# Shaping an antibody against ribosomal protein bS6

The starting design is an antibody Fv modeled against small ribosomal subunit protein bS6 from Chloroflexota. All structures here are computed, so read every binding effect as a prediction rather than a measurement.

Target: MRNYELTVILTPTIAEEDIPQAMQKLQELVTKNGGTITDTQHWGRRRLSYPIEHHTEGNYVTMKLGLEPEKARDLETSLNIAEEYLRYLLLKVSD

Starting design: VH: QVQLVQSGAEVKKPGSSVKVSCKASGYTYTYVIFNWVRQAPGQGLEWMGRVNLAYGATDYAEKFKKRVTITADKSTSTAYMELSSLRSEDTAVYYCARKLELLFYSDYWGQGTLVTVSS VL: EIVLTQSPDFQSVTPKEKVTITCSANSAVLDVYWYQQKPDQSPKLWVHGDGSLASGVPSRFSGSGSGTDFTLTINSLEAEDAATYYCHHDEGDYWTFGGGTKVEIK

Co-folded model of the target and the binder:
Amino acid sequence: MRNYELTVILTPTIAEEDIPQAMQKLQELVTKNGGTITDTQHWGRRRLSYPIEHHTEGNYVTMKLGLEPEKARDLETSLNIAEEYLRYLLLKVSD
Amino acid sequence: QVQLVQSGAEVKKPGSSVKVSCKASGYTYTYVIFNWVRQAPGQGLEWMGRVNLAYGATDYAEKFKKRVTITADKSTSTAYMELSSLRSEDTAVYYCARKLELLFYSDYWGQGTLVTVSS
Amino acid sequence: EIVLTQSPDFQSVTPKEKVTITCSANSAVLDVYWYQQKPDQSPKLWVHGDGSLASGVPSRFSGSGSGTDFTLTINSLEAEDAATYYCHHDEGDYWTFGGGTKVEIK
Repeated sequence: MRNYELTVILTPTIAEEDIPQAMQKLQELVTKNGGTITDTQHWGRRRLSYPIEHHTEGNYVTMKLGLEPEKARDLETSLNIAEEYLRYLLLKVSD
Repeated sequence: QVQLVQSGAEVKKPGSSVKVSCKASGYTYTYVIFNWVRQAPGQGLEWMGRVNLAYGATDYAEKFKKRVTITADKSTSTAYMELSSLRSEDTAVYYCARKLELLFYSDYWGQGTLVTVSS
Repeated sequence: EIVLTQSPDFQSVTPKEKVTITCSANSAVLDVYWYQQKPDQSPKLWVHGDGSLASGVPSRFSGSGSGTDFTLTINSLEAEDAATYYCHHDEGDYWTFGGGTKVEIK
């Protein structure tokens, strides 16, 4: 079990009132892939460093989670398939 | 373990150009931005511009826009910064810094390259 | 365009005393990040935008603030903390740094 930080950009096509449900769906995806979530934060709509699929903004969500390293690829595969996630970054936390 | 290794120190005459390299080694990511920042002796940090490694897209600070060219070679994970029409006030340490696209800070910095411009 | 103004430019502080560094933005920003730089070294990430500390940073450091006003605090200055501290904001197309605050041991 290692500590990870997951950043996900929710596509801006998700309406503001649907963000709580989208976050819940993301949390379920993480736990289904063997992740143990210790913190989830929605940072709100933020400008992207570069446009992604012609979007200049997106909703940033960060999660702190425990995950066995051999499960990381499965989690990333599941994130890649979903159209709700414009981009993700899974980082192993030092120490 | 990620390292950013920059090219060596250079001494240049006014009016010439300098090209500094920054090679990233270790674990790589697709969506990486290299920022170029300089620091004159006794002064603060000054952003010059950036390149997105995945797309080759660049952005330049207005102050440097006419004199700086920033490029990247995706196959070698190397960024380059070329500054032309050098003046004595361009004497500085030049840093590259890596930013993963979704972060709002640089997680790794190069060791710095001293460029001295003197007649 | 975001401009960050740090204060003070310089502090000389007795060991074990509190150090306070401010960073003011010309318009509201979501966060700033703090970097430490020692002479002849590259800057290092020190405090994250959410106030959490970078790896290896002692608990005597803290970051706080929101909107236009942000603060870095060292509750009890140690000799190893003598350095220049920069606040930083990543604004779309480019980075913005504060002017820096040099902290010395008195």

Numbering runs sequentially along each chain. Heavy-chain CDR-H3 lies across the target's strands, with its L102 against target T7, I9, R87, Y88 and L89. CDR-H2 surrounds Y50 in a target loop, while the light chain meets target W43 and R46.

## The strand face and its edges

Problem: Does heavy-chain Y31L/L103D reduce affinity for the target?

Solution: Yes, predicted affinity falls sharply, and no reliable pose emerges. Heavy-chain Y31 originally rests on target R87, and L103 on target L89 and L91. Losing the ring or putting a charge beside leucines could each be costly.

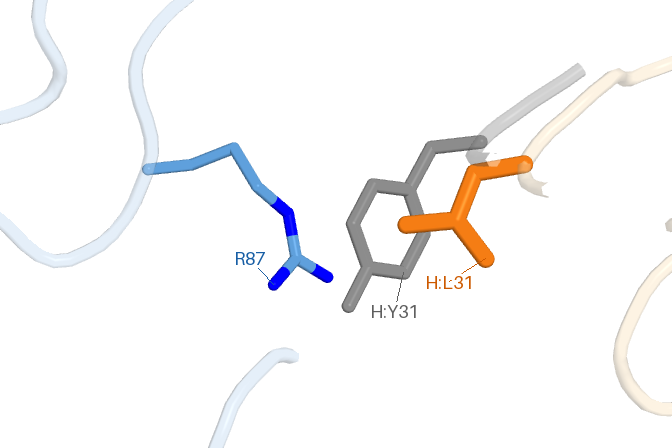
Heavy-chain Y31L overlaid on the earlier pose near target R87, with the old side chain gray, the new one orange and target residues blue. Throughout, dashed lines are the polar contacts of just the one model drawn; the discussion ignores those that don't recur across predictions.

Problem: Does heavy-chain N52Y with light-chain L30F improve binding, or is it a liability?

Solution: It improves predicted binding and becomes the current lead. Heavy-chain Y52 keeps the contact with target Y50 and adds packing and a backbone hydrogen bond at S49. Light-chain F30 spans target W43 and R46, where leucine reached only R46. Light-chain E91 gains a salt bridge to R46, while heavy-chain R50 loses its hydrogen bonds to the loop. Either ring may help by covering more surface.

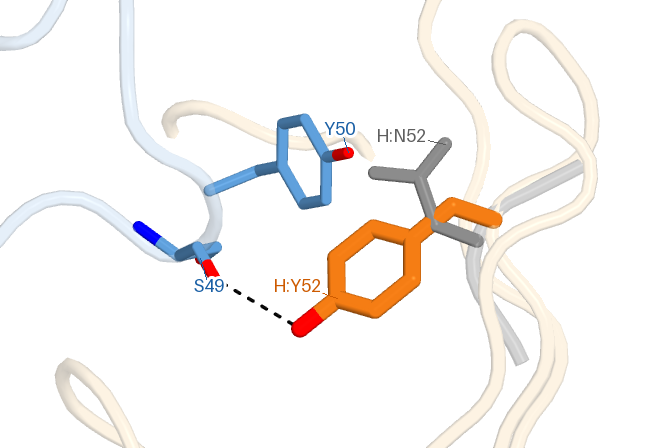
Heavy-chain N52Y beside target S49 and Y50.

Problem: What's the likely effect of heavy-chain L102N/L103F?

Solution: Likely a large loss in binding, with no dependable pose. Polar asparagine seems ill suited to the largely hydrophobic patch under heavy-chain L102, though phenylalanine might also crowd target L89.

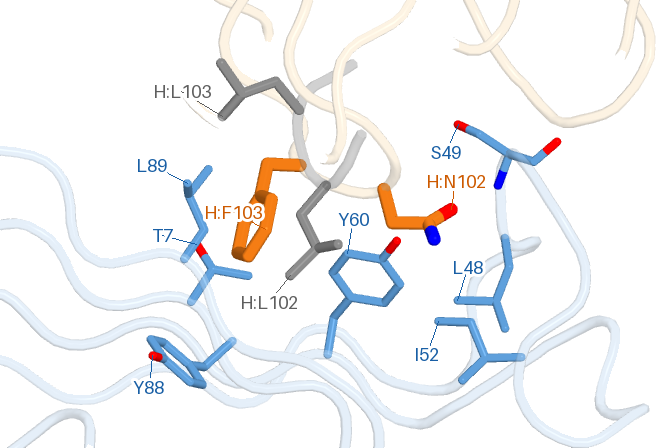
Heavy-chain L102N/L103F overlaid on the earlier pose, with target residues including T7, Y60, Y88 and L89.

## Around target W43 and R46

Problem: Does heavy-chain I33D/F104S with light-chain F30I reduce affinity?

Solution: Yes, modeled affinity drops steeply, and the pose becomes uncertain. Two rings disappear: heavy-chain F104 from target R46 and Y60, and light-chain F30 from target W43 and R46. Heavy-chain I33 only grazes target S49, but a charge there could also contribute.

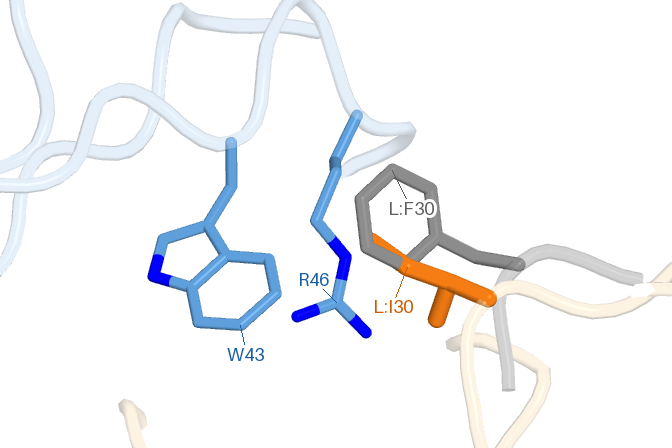
Light-chain F30I near target W43 and R46.

Problem: Does light-chain F30Y/E91D help binding, or is it a liability?

Solution: It's a predicted liability. Light-chain Y30 keeps target R46 but loses W43. Light-chain D91 gives up glutamate's salt bridge to R46 and hydrogen bond to the target R47 backbone, plausibly because aspartate is one carbon shorter.

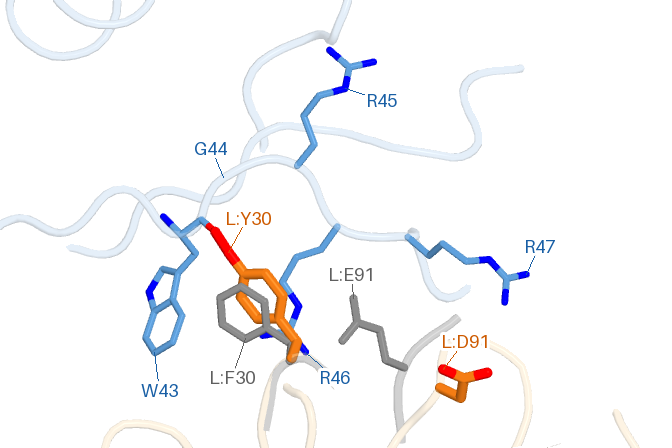
Light-chain F30Y/E91D beside target W43 through R47.

Problem: What's the likely effect of light-chain D50G?

Solution: Likely a loss in binding. The aspartate only brushes target W43, and glycine makes no lasting contact. Yet light-chain D31 loses its salt bridge to target R46, and E91 loses contacts with R46 and R47. Light-chain D50 may therefore help position its neighbors.

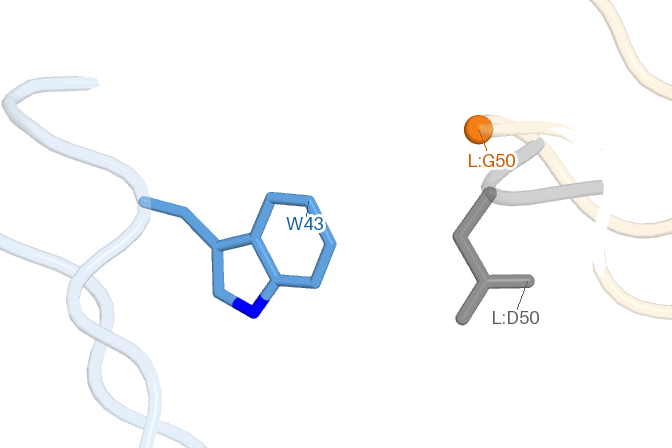
Light-chain D50G near target W43.

## CDR-H3 and its neighbors

Problem: Does heavy-chain L102T/F104Y reduce affinity?

Solution: Yes, predicted affinity decreases greatly. Heavy-chain Y104 retains the old packing and adds hydrogen bonds to target Y60 and the R47 backbone. However, T102 touches only target L89, suggesting that threonine is too small to cover leucine's patch.

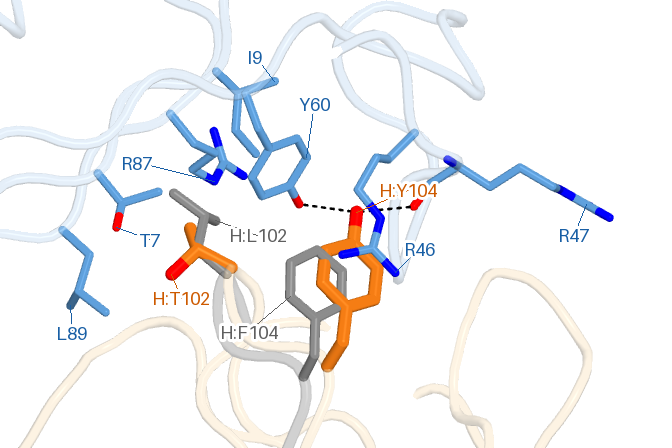
Heavy-chain L102T/F104Y with target residues including T7, I9, R47, Y60 and L89.

Problem: Does heavy-chain Y31G improve binding, or is it a liability?

Solution: It's a major predicted liability, leaving no trustworthy pose. This lone mutation shows that heavy-chain Y31 matters. Its ring may be needed against target R87, a typical aromatic–arginine pairing, or to support the binder's loop.

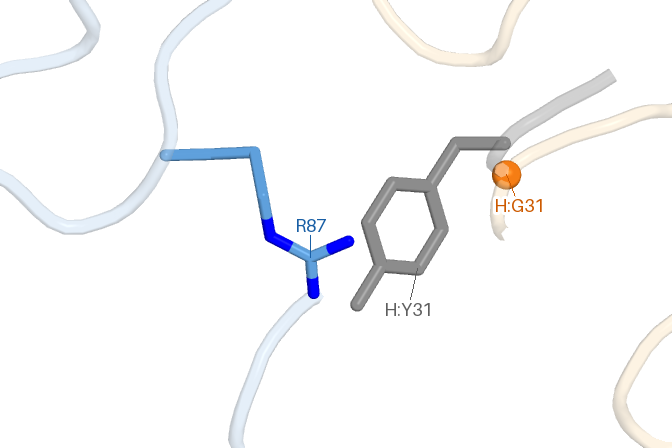
Heavy-chain Y31G near target R87.

Problem: What's the likely effect of heavy-chain K99Q/E101D/F104Y?

Solution: Likely a gain in binding, making this the current lead. Heavy-chain Y104 again hydrogen-bonds to target Y60 and the R47 backbone, and D101 preserves the salt bridge to target R87. Positions 99 and 101 lose hydrogen bonds to target S49, and light-chain E91 loses its R46 salt bridge, while heavy-chain L102 gains a backbone hydrogen bond to Y60. The added hydroxyl may help, as may removing a positive charge near an arginine-rich surface, but neither is tested alone.

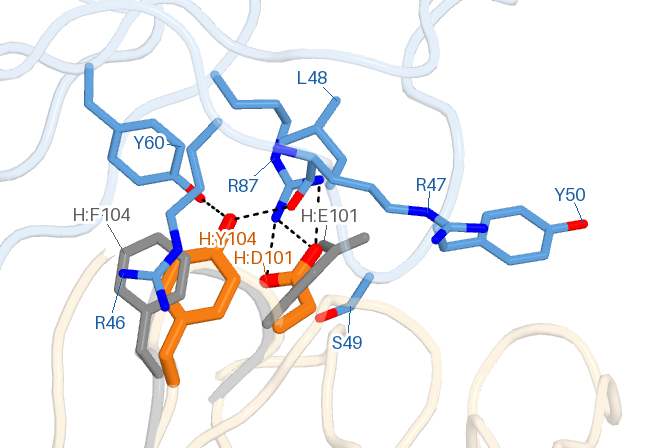
Heavy-chain F104Y and E101D with target residues including R46, R47, Y60 and R87.

Problem: Does heavy-chain L103T with light-chain F30Y reduce affinity?

Solution: No, computed affinity seems steady, and the current lead stays. Heavy-chain T103 largely releases target L89, while light-chain Y30 keeps R46 and trades packing on target W43 for a hydrogen bond to its backbone. Both changes may be mild, or they may cancel.

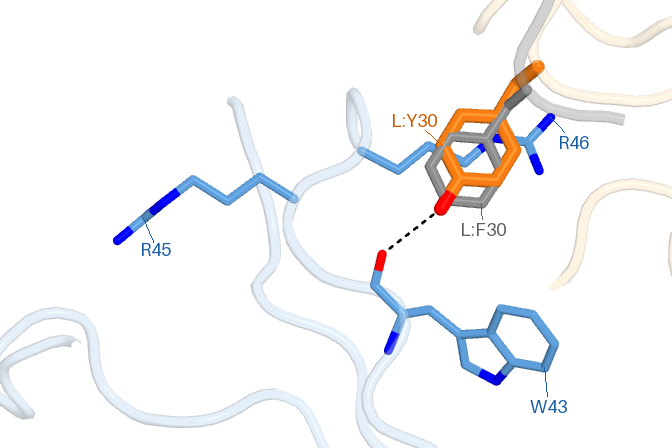
Light-chain F30Y beside target W43, R45 and R46.

Problem: Does heavy-chain Y29D with light-chain F30L/D50S help binding, or is it a liability?

Solution: It's a severe liability in the model. Heavy-chain D29 loses tyrosine's hydrogen bond to target R87 and its packing on L89. Light-chain L30 keeps only target W43, and S50 shifts from W43 to target K64. Both flanks change, so no single mutation can be blamed.

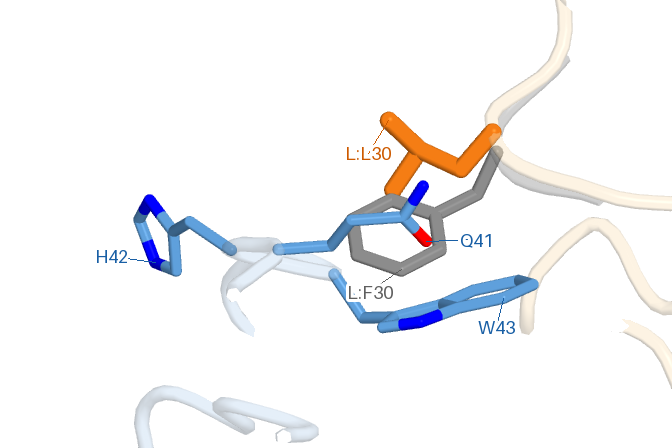
Light-chain F30L near target Q41, H42 and W43, with the old binder overlaid on the new pose.

Problem: What's the likely effect of heavy-chain Y31S/L102Y?

Solution: Likely a large loss in binding, with no credible pose. Serine cannot reproduce the ring against target R87, and tyrosine may be too bulky where leucine fits against target T7, I9, Y88 and L89.

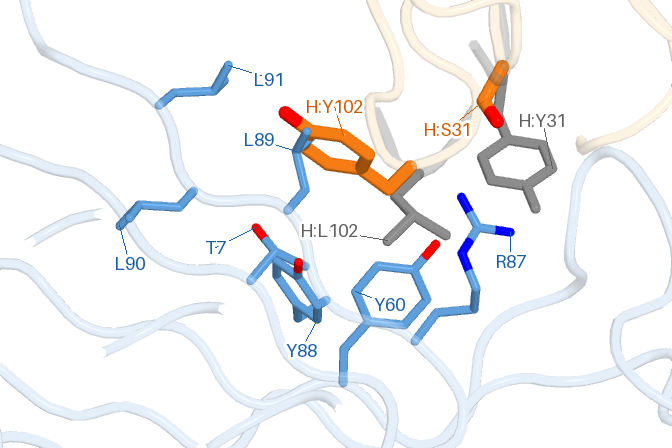
Heavy-chain Y31S/L102Y overlaid on the earlier pose, with target residues including T7, R87, Y88 and L89.

## CDR-H2 and the target loop

Problem: Does heavy-chain Y31E/Y55V/L102W reduce affinity?

Solution: Yes, expected affinity plunges, and the model finds no convincing pose. The mutations remove rings from target R87 and Y50 and put the largest side chain in leucine's place. Glutamate could pair with R87, but there is no sign that it compensates.

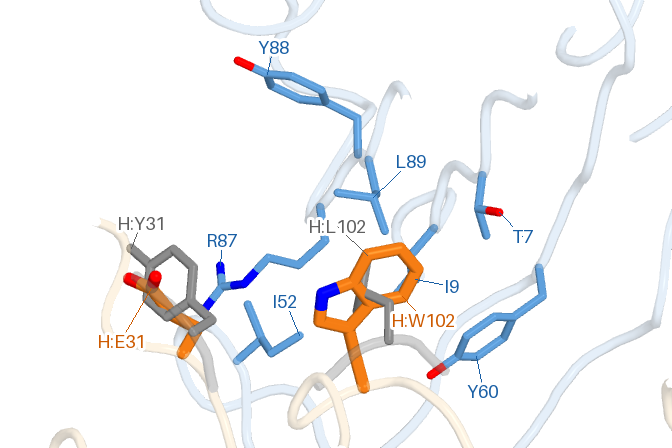
Heavy-chain Y31E and L102W with target residues including T7, I9, R87 and L89.

Problem: Does heavy-chain R50V improve binding, or is it a liability?

Solution: Neither; it's predicted to be neutral, and the current lead keeps its arginine. That side chain only skims target S49, so valine's lack of contact seems to cost little, even with light-chain S55 losing a hydrogen bond to the target S94 backbone.

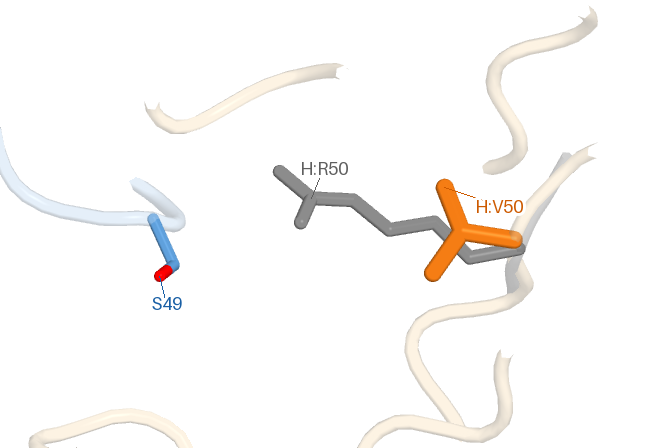
Heavy-chain R50V near target S49.

Problem: What's the likely effect of heavy-chain Y52H?

Solution: Likely a gain in binding, and it becomes the current lead. Histidine still lies against target Y50 but gives up tyrosine's packing and hydrogen bond at S49. A smaller ring may fit more comfortably, though these contacts don't explain the gain.

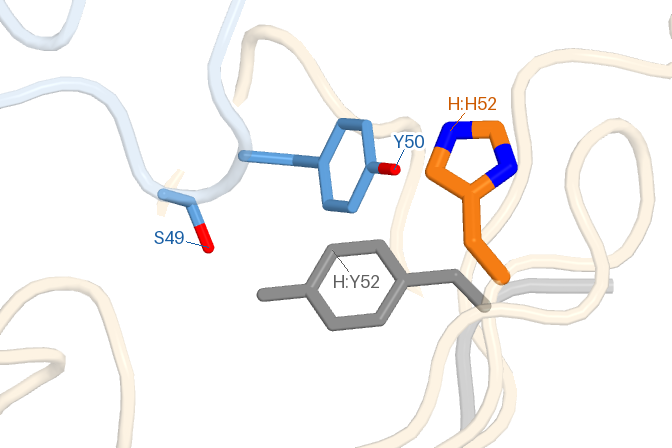
Heavy-chain Y52H beside target S49 and Y50.

## What this target wants

That design is the best overall, with a confidently modeled interface and far better predicted binding than the start. It carries heavy-chain N52H/K99Q/E101D/F104Y and light-chain L30F.

Final design: VH: QVQLVQSGAEVKKPGSSVKVSCKASGYTYTYVIFNWVRQAPGQGLEWMGRVHLAYGATDYAEKFKKRVTITADKSTSTAYMELSSLRSEDTAVYYCARQLDLLYYSDYWGQGTLVTVSS VL: EIVLTQSPDFQSVTPKEKVTITCSANSAVFDVYWYQQKPDQSPKLWVHGDGSLASGVPSRFSGSGSGTDFTLTINSLEAEDAATYYCHHDEGDYWTFGGGTKVEIK

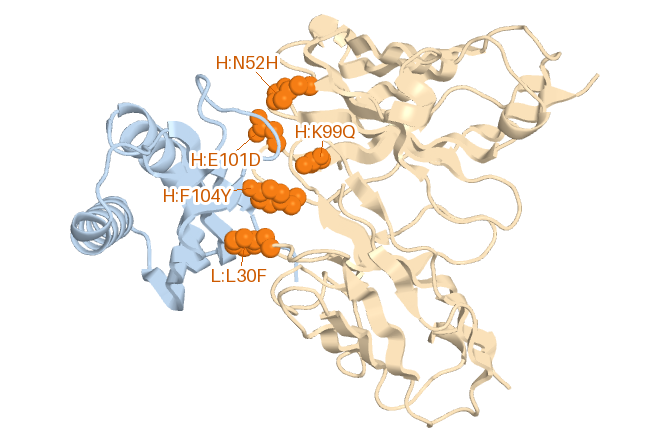
The final complex, with the target pale blue, the binder pale orange and side chains that differ from the start as orange spheres.

On the strand face, the predictions favor heavy-chain L102 against target I9, Y88 and L89, with heavy-chain Y29, Y31 and an acidic residue at 101 around target R87. Every design replacing Y31 or L102 fares much worse, although only Y31 is changed alone.

Around target R46, the models favor rings at light-chain 30 and heavy-chain 104, where tyrosine also hydrogen-bonds to Y60 and the R47 backbone. Light-chain D31 supplies a complementary charge. At target Y50, heavy-chain 52 does better with histidine than tyrosine, while heavy-chain 50 and 103 appear more forgiving.

The predictions argue against stripping the aromatic contacts, making heavy-chain 102 polar or bulky, putting a charge at heavy-chain 103, or trimming light-chain D50 to glycine just because it makes little direct contact.